# Antibody Fv design against a Myxococcia polyhydroxyalkanoic acid system protein

The starting design is an antibody Fv that sits across a helix and the neighboring strands of its target, a polyhydroxyalkanoic acid system protein from Myxococcia. All structures and binding changes here are computed, and none is confirmed by measurement.

Target: MAKVVVQQNHSLSPDEAISKIAGFQEMMAKYGVKAKWKGHHADLKGLGVSGSIDVSDSEVVVTLKLGMMAKAAGVDADRLKKSIEKRLGPALSDG

Starting design: VH: EVQLVQSGAEVKKPGESLKISCKGSGYTATYYLDGWVRQMPGKGLEWMGIIELEKLTTRYSPSFQGQVTISADKSITTAYLQWSSLKASDTAMYYCARYEIVDMKFFDHWGQGTLVTVSS VL: DIVMTQTPLSSPVTLGQPASISCRSSQSLEEPFGADFLYWLQQRPGQPPRLLIYEASKRASGVPDRFSGSGAGTDFTLKISRVEAEDVGVYYCMQDDEDPLTFGGGTKVEIK

Folding the sequences together gives this model.
């Protein structure tokens, strides 16, 4: 089963880091993947994908799992990973 | 309202070909998959494979790879299941089911089934 | 392939009494998300299957609240708190965690 893990270091507070990735969450929501936050952890669900965002004082980790149906619909794990990296890196680089 | 209507029951002899259909009506989601499930008499459900109706890409269960062909005509929202040479062991009920990839609710619409009987 | 084993094969129950159906997977549906790919279907006599539970525990549209699902890892359970006549049928678990998609063998619920 395809699994995507993207880790990005930051030097912000967790609350500041969450604020900086708001554009990433908005982009995901446009494609049907919604985040449900509890503190510095979010559950991600939609588009046949399940996952999480975990924010600490030093890093943001995005983890996604694609079910077989998501892959059949054309969701590509490598493209998704690359897209997430492109969004998180710049968003968090001003630590 | 989404409905899936399958073609009618078939009585065939071993060695004959067959193509059955599953026509969808109602509004189509952005990502739409049509899956096929076999139910042999008195038995449970078996996933056969699935087709994505925009790009027409297929995935087969290993047990059915090379045994059947799944295809579709997106212009009439119809998916097909086809055998080139039927066997008596193909006698079963065949269901189509629709999957909307927008969330996690797989197979929330099912066709009525097509009974295929293969006998001498 | 992930083998889904259901017990019991048959569950005769008195109207109004609870029923409990178990589904065990041959390998853990991988945490933390594997349970999100576990489903339950209901097949009433003479009818096609219908979606009952998705994400292990969420009821599909129109499903009464007497149905509840739970579980993680290898062990999943469907409960009917008070069985009604319309609940007669065969119940299947299904996983989409790993290719190929697989069903449990089914559990027949019937009124005794």
């Amino acid at each position: 089963m395809a699994k995507v893990v993207v880790q990005q270091n930051h030097s912000l507070s967790p609350d500041e880091a969450i604020s900086k990735i708001a554009g990433f969450q908005e982009m995901m929501a446009k494609y049907g993947v919604k985040a449900k936050w509890k503190g510095h952890h979010a559950d991600l669900k939609g588009l046949g994908v399940s996952g999480s965002i975990d924010v600490s004082d030093s890093e943001v980790v995005v983890t996604l799992k694609l079910g077989m149906m998501a892959k059949a619909a054309g969701v590509d794990a490598d493209r998704l990973k690359k897209s997430i990296e492109k969004r998180l890196g710049p968003a968090l680089s001003d630590g | 309202e989404v409905q899936l209507v399958q073609s009618g029951a078939e009585v065939k002899k071993p060695g004959e070909s067959l193509k059955i259909s599953c026509k969808g009506s109602g509004y189509t989601a952005t990502y739409y998959l049509d899956g096929w499930v076999r139910q042999m008499p008195g038995k449970g459900l078996e996933w056969m494979g699935i087709i994505e109706l925009e790009k027409l890409t297929t995935r087969y269960s290993p047990s059915f790879q090379g045994q059947v062909t799944i295809s579709a005509d997106k212009s009439i929202t119809t998916a097909y299941l086809q055998w080139s040479s039927l066997k008596a062991s193909d006698t079963a009920m065949y269901y189509c089911a629709r999957y909307e990839i927008v969330d996690m609710k797989f197979f929330d619409h099912w066709g009525q089934g097509t009974l295929v009987t293969v006998s001498s | 392939d992930i083998v889904m084993t259901q017990t019991p094969l048959s569950s005769p129950v008195t109207l109004g009494q609870p029923a409990s159906i178990s589904c065990r997977s041959s390998q853990s549906l991988e945490e933390p998300f594997g349970a999100d790919f576990l489903y339950w279907l209901q097949q009433r006599p003479g009818q096609p299957p219908r979606l009952l539970i998705y994400e292990a525990s969420k009821r599909a549209s129109g499903v009464p609240d007497r149905f509840s699902g739970s579980g993680a890892g290898t062990d999943f359970t469907l409960k009917i708190s008070r069985v009604e006549a319309e609940d007669v049928g065969v119940y299947y678990c299904m996983q989409d965690d790993e290719d190929p998609l697989t069903f449990g063998g089914g559990t027949k619920v019937e009124i005794k």

Binder residues carry H: or L: for the heavy or light chain, and target residues have no prefix. Numbering is sequential along each chain.

Hydrophobic residues from both chains gather around the target's helical M68 and M69. The light chain also covers the strand at S50 and forms salt bridges with K45 and K65.

1. The first candidate is H:K55T/H:M104T. H:K55 in CDR-H2 has no stable contact, while H:M104 in CDR-H3 rests on G48. The predicted effect on binding is unfavorable. No reliable pose emerges, so contacts cannot explain the loss, and the starting design remains the working design.

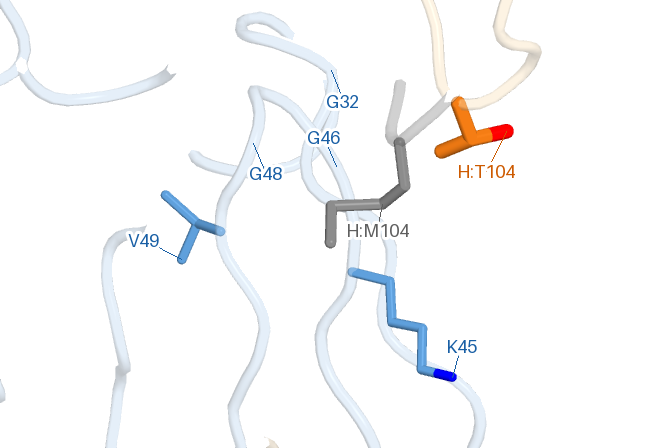
H:M104T is overlaid on the earlier pose near G46, G48 and V49, with the old side chain gray, the new one orange and target residues blue. Each close-up shows one of several predicted models, with close polar atoms joined by dashes; the discussion ignores those that don't recur across predictions.

2. H:I101E replaces a CDR-H3 isoleucine that lies against the target's loop residue L47. The change is computed to help binding and is carried forward. The glutamate touches both G46 and L47, while H:F106 gains L47, L:D96 gains G67, and L:E30 makes a backbone hydrogen bond to K65. An acid plausibly suits this lysine-rich neighborhood, though a resettling of the wider interface may also contribute.

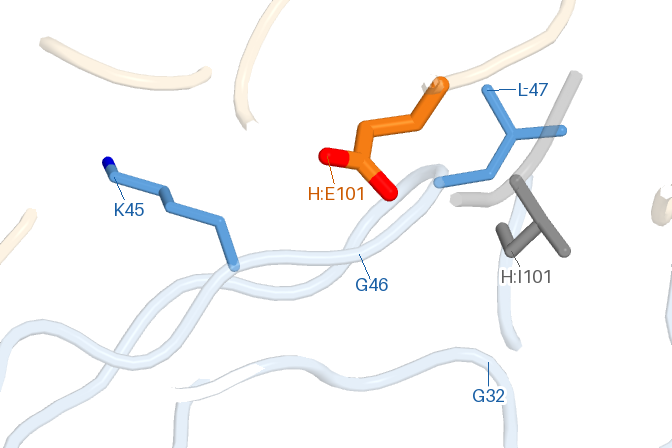
H:I101E is shown near K45, G46 and L47, with the old binder overlaid on the new pose.

3. H:Y31H/L:F33R alters a CDR-H1 tyrosine on L47 and A73, and a CDR-L1 phenylalanine on S50, G51, T63 and K65. With both applied, binding is expected to stay about the same, and the working design stands. The histidine only grazes L47. The arginine forms a salt bridge with D43 and hydrogen bonds to S50 and the G51 backbone, but sits near the positive K45. H:I50 loses A72, and L:D96 loses its hydrogen bond to M69. Gains and losses may cancel.

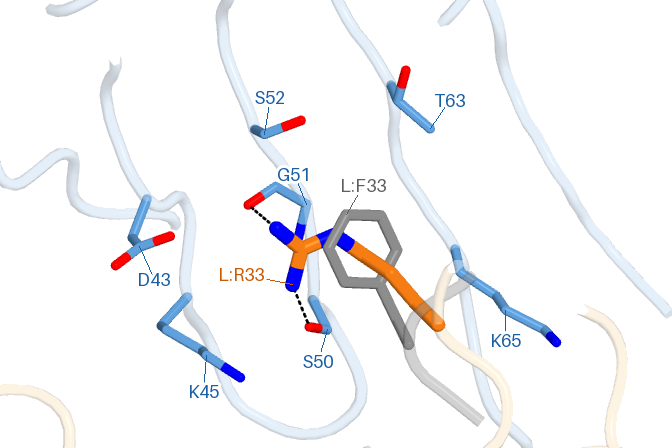
L:F33R is shown with D43, K45, S50, G51 and K65.

4. In H:T57N/H:M104F, the CDR-H2 threonine being replaced brushes A72 and G74, and the methionine by now lies on K34, A35, K36 and K45. Following these changes, the Fv is predicted to bind more strongly, and both are kept. The phenylalanine retains the methionine's partners and adds D43 and L44. The asparagine stays peripheral, and L:E55 loses its packing against K45. A broad ring probably covers these strands and their lysine stems better, although neither change is tested alone.

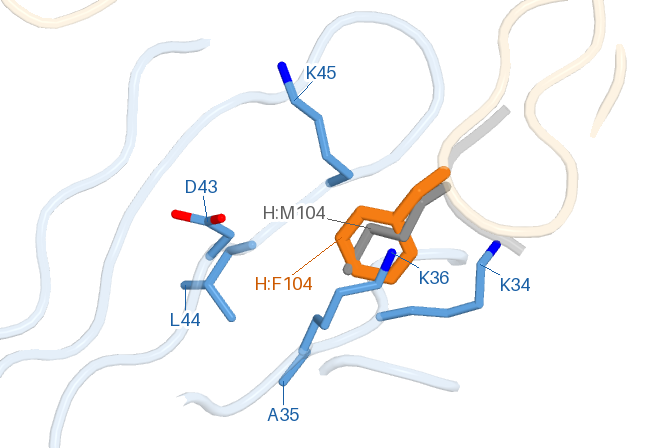
H:M104F is shown with K34, A35, K36, D43, L44 and K45.

5. H:L33F/L:E30K changes a CDR-H1 leucine nestled among L47, M69, A72 and A73, and the CDR-L1 glutamate with the backbone hydrogen bond to K65. The pair weakens modelled binding and is set aside. The phenylalanine keeps only L47 and M69, and the lysine lies against M1 with no bond to K65. L:P32 picks up K3, but L:D96 stops packing against M69. The ring may fit poorly beside the helix, or the positive charge may be unwelcome near K65.

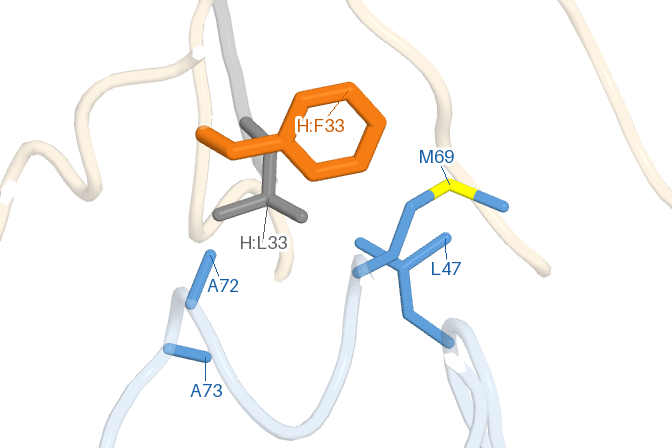
H:L33F is shown with L47, M69, A72 and A73.

6. H:E100Y replaces a CDR-H3 glutamate that only skims L47. In this variant, predicted recognition of the target is far poorer than in the working design. It has no dependable pose, and the faint original contact does not explain so large a loss. The glutamate may help shape the loop that presents H:E101 and H:F104.

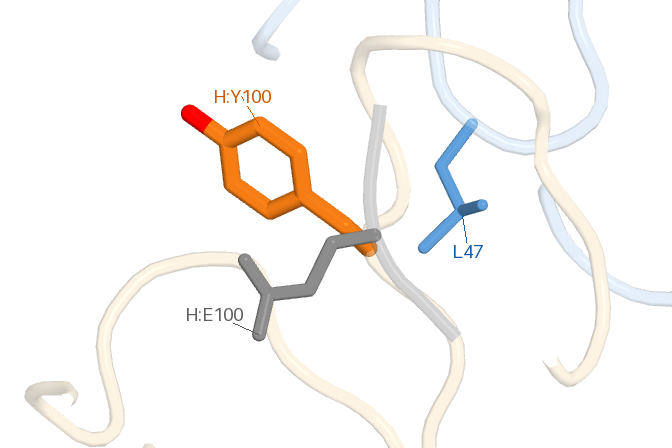
H:E100Y is overlaid on the earlier pose beside L47.

7. L:D96S shortens a CDR-L3 aspartate that lies against G67, M68 and M69 and hydrogen-bonds to the backbone of both methionines. The computed effect is strongly unfavorable, so the aspartate stays. The variant cannot be placed with confidence. A carboxylate suits the exposed backbone NH groups at the start of a helix, and serine probably lacks the reach and charge to substitute.

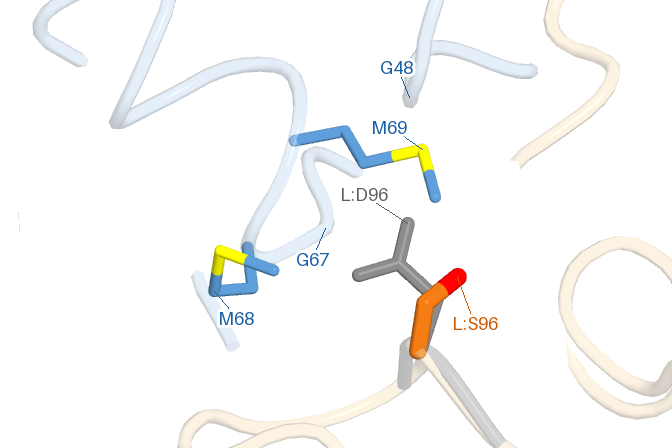
L:D96S is overlaid on the earlier pose near G67, M68 and M69.

8. L:D96S/L:D97L removes that same helix-binding aspartate along with its neighbor, which forms a salt bridge with K65. The pair is predicted to hurt binding severely and is dropped. No convincing pose is found. Leucine offers no rescue for the serine, and giving up the charge partner of K65 may be a further cost.

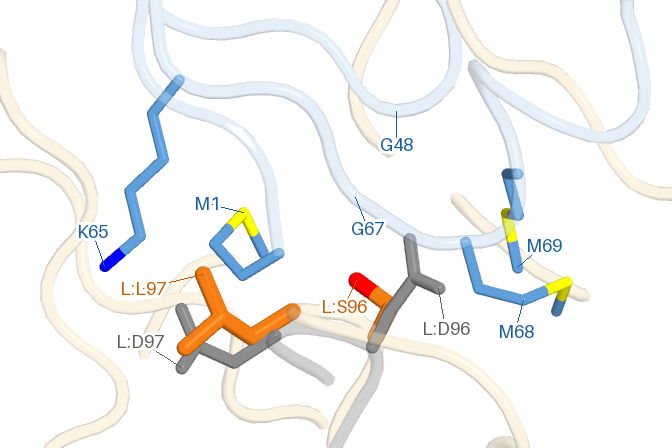
L:D96S/L:D97L is overlaid on the earlier pose near K65, G67, M68 and M69.

9. H:F104L/L:F33R replaces the heavy-chain ring covering K34 to K36 and D43 to K45, and the light-chain ring on S50, G51, T63 and K65. With these changes applied, binding is expected to weaken greatly, and neither is kept. The leucine reaches only K34 and K36, while the arginine repeats its contacts from candidate 3. L:E55 regains packing on K45, and L:D96 loses packing on M69. Since the arginine was part of a roughly neutral pair earlier, reduced coverage at H:104 is the likelier cause.

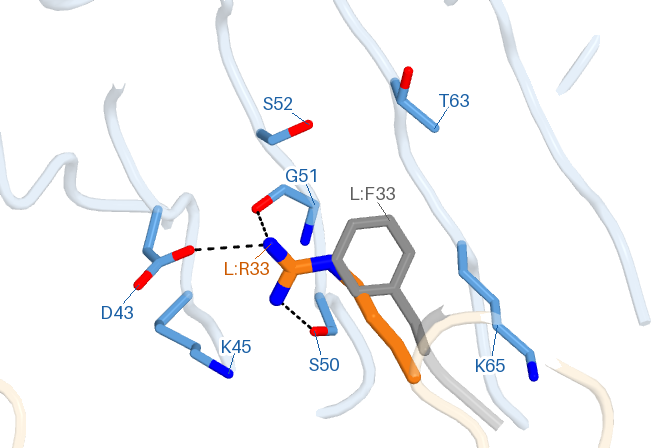
L:F33R is shown among D43, K45, S50, G51 and T63.

10. H:L33F/L:D99S changes the leucine among L47, M69, A72 and A73, and a CDR-L3 aspartate resting on M68. The resulting Fv is predicted to bind more weakly and is not kept. This time the phenylalanine holds all the leucine's partners, but the serine hardly reaches M68, and L:D96 loses both its packing and its hydrogen bond with M69. Both candidates containing H:L33F disturb that packing, which suggests that the ring nudges the helix.

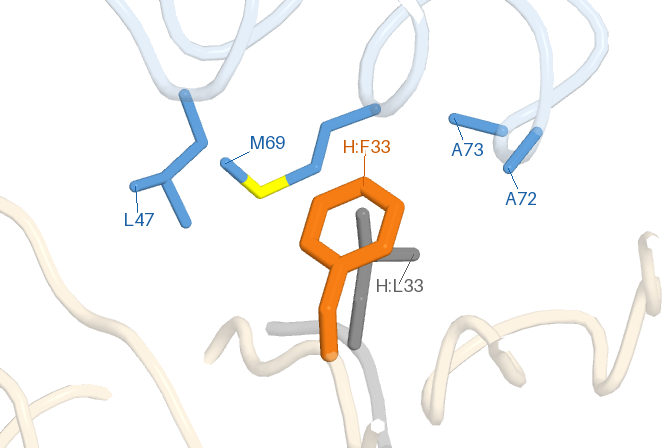
H:L33F is shown beside L47, M69, A72 and A73.

11. H:E52D/L:L29F shortens a CDR-H2 glutamate touching A73 and enlarges a CDR-L1 leucine that just brushes K65. The pair strengthens modelled binding and joins the working design. The aspartate stays on A73, the phenylalanine makes no lasting target contact, and H:K55 gains a hydrogen bond to the A73 backbone. The shorter acid may let that lysine settle at the end of the helix, though an indirect effect of L:L29F is also possible.

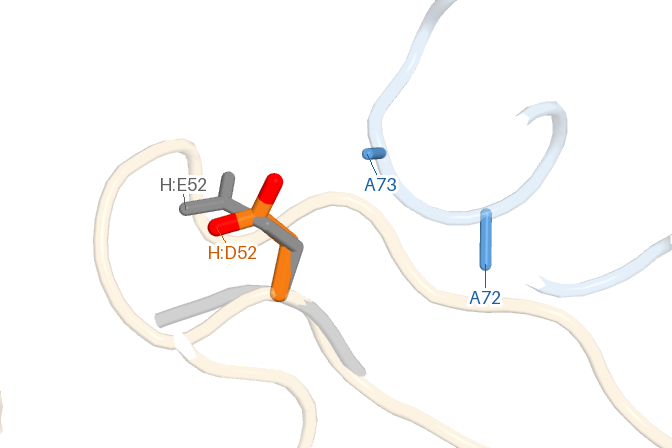
H:E52D is shown with A72 and A73.

12. H:L33Y/H:Y99F changes the leucine touching L47, M69, A72 and A73, and a CDR-H3 tyrosine on M69. Predicted recognition is poorer than in the working design, which stands. H:F99 still meets M69 and H:I50 gains A72, but H:Y33 touches only L47. Its lost hold on the helix again suggests that an aromatic side chain is too bulky here, although the missing H:99 hydroxyl could matter too.

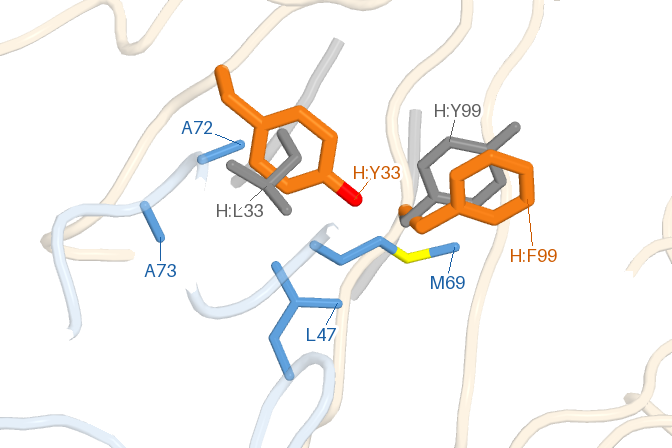
H:L33Y/H:Y99F is shown with L47, M69, A72 and A73.

13. H:L33N/H:F104Y puts an amide in place of the same leucine and adds a hydroxyl to the ring on K34, A35, K36, D43 and K45. The computed effect is highly unfavorable, and both changes are discarded. There is no trustworthy pose to inspect. Burying a polar asparagine against L47 and M69 is plausibly costly, but the tyrosine's share is unknown.

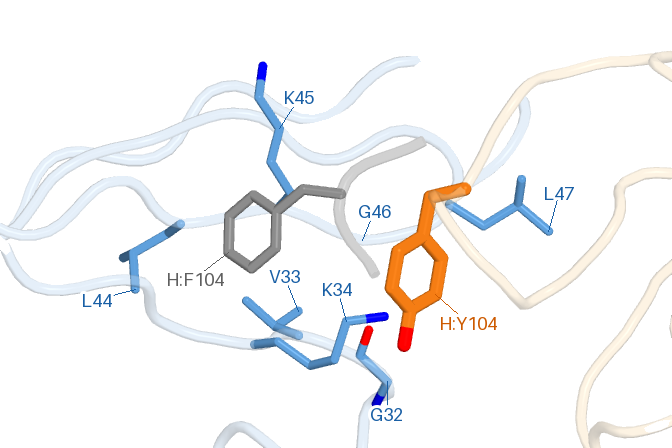
H:F104Y is overlaid on the earlier pose near K34, L44 and K45.

14. H:Y99F/L:D96K alters the tyrosine on M69 and reverses the charge of the aspartate bonded to the M68 and M69 backbone. The pair is predicted to hurt binding badly and is rejected. It yields no reliable placement. A lysine side chain cannot accept hydrogen bonds from the start of the helix, which makes it the main suspect in light of candidate 7.

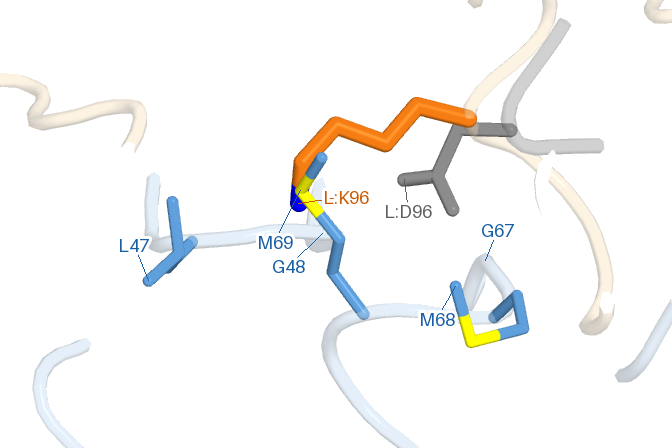
L:D96K is overlaid on the earlier pose near G67, M68 and M69.

15. H:D52Q/L:D36E neutralizes the aspartate on A73 and lengthens a CDR-L1 aspartate that pairs with K45 and hydrogen-bonds to S50. With both applied, binding is expected to weaken sharply, so the aspartates stay. The new residues keep the same contacts, and H:R59 gains M68. However, H:K55 loses its bond to A73, H:E101 leaves G46, and L:D96 loses its backbone-to-backbone bond with M68. The longer side chains may shift the Fv enough to loosen contacts elsewhere.

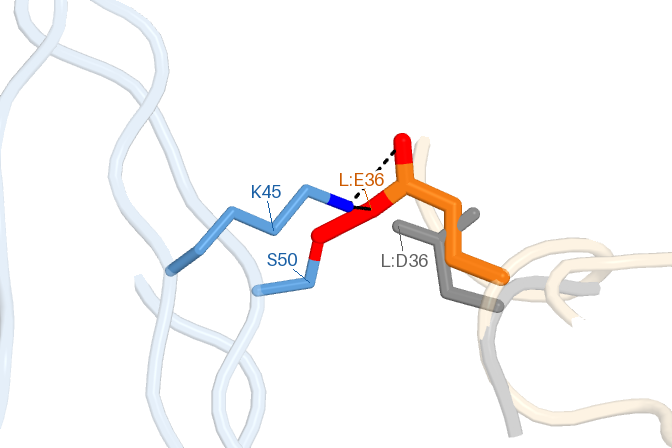
L:D36E is shown with K45 and S50.

16. H:F104K/L:F33E puts charges in place of the ring on K34, A35, K36, D43 and K45 and the ring on S50, G51, T63 and K65. Following these changes, the Fv is predicted to bind far more weakly, and neither is adopted. The lysine merely grazes K34 and A35, and the glutamate keeps only S50 and K65. Lost packing on the strands is a likely cause, perhaps compounded by repulsion between H:K104 and the target's lysines.

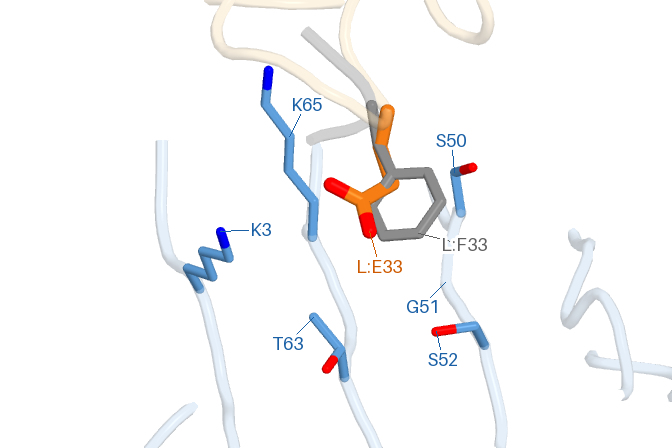
L:F33E is shown with S50, G51, T63 and K65.

17. L:D96S is applied to the current working design, where the aspartate still holds G67, M68 and M69. The change greatly weakens modelled binding and is not kept. The Fv takes a different pose, with the serine only glancing off L47. This suggests that the aspartate helps fix the orientation of the whole binder.

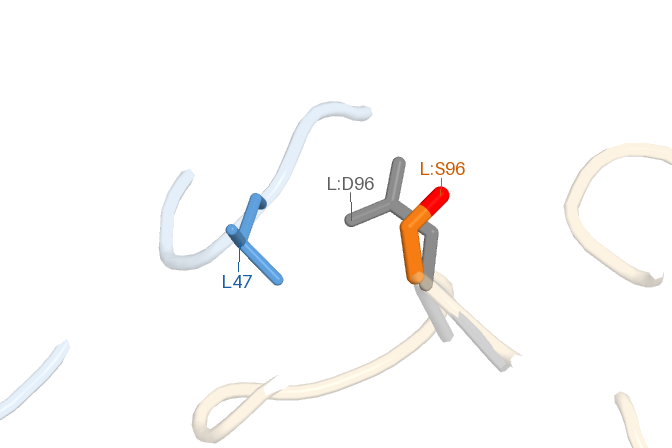
L:D96S is shown near L47, with the old binder overlaid on the new pose.

The best design overall is candidate 11, which carries H:E52D/H:T57N/H:I101E/H:M104F/L:L29F. It is predicted to bind far better than the starting design, and its interface is modelled with confidence.

Final design: VH: EVQLVQSGAEVKKPGESLKISCKGSGYTATYYLDGWVRQMPGKGLEWMGIIDLEKLNTRYSPSFQGQVTISADKSITTAYLQWSSLKASDTAMYYCARYEEVDFKFFDHWGQGTLVTVSS VL: DIVMTQTPLSSPVTLGQPASISCRSSQSFEEPFGADFLYWLQQRPGQPPRLLIYEASKRASGVPDRFSGSGAGTDFTLKISRVEAEDVGVYYCMQDDEDPLTFGGGTKVEIK

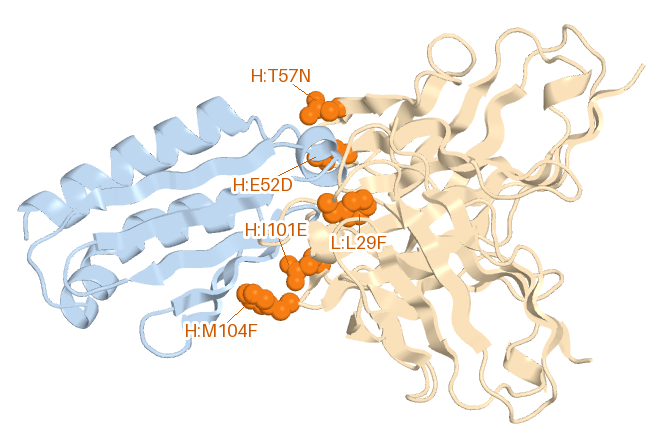
The final complex is shown with the target pale blue, the binder pale orange and the side chains that differ from the start as orange spheres.

At the target's helix, the predictions favor an aspartate at L:96 to meet the M68 and M69 backbone. Hydrophobic side chains surround it: H:W47, H:I50 and L:L101 on M68, and H:L33, H:Y99 and H:F106 on M69. At the helix's other end they favor a short acid at H:52, with H:K55 bonding to A73.

On the strands, they favor phenylalanine at H:104 and aromatic cover around S50 from L:F33 and L:F37, although arginine may be tolerated at L:33. Acids face the lysines: in the final design H:E101 pairs with K34, L:D36 and L:E55 with K45, and L:D97 with K65.

The changes most clearly disfavored are serine at L:96 and tyrosine at H:100, each tested alone. On the less direct evidence of paired changes, the predictions also argue against lysine at L:96, aromatic or polar residues at H:33, smaller or positive residues at H:104, and lengthening H:52 and L:36 together.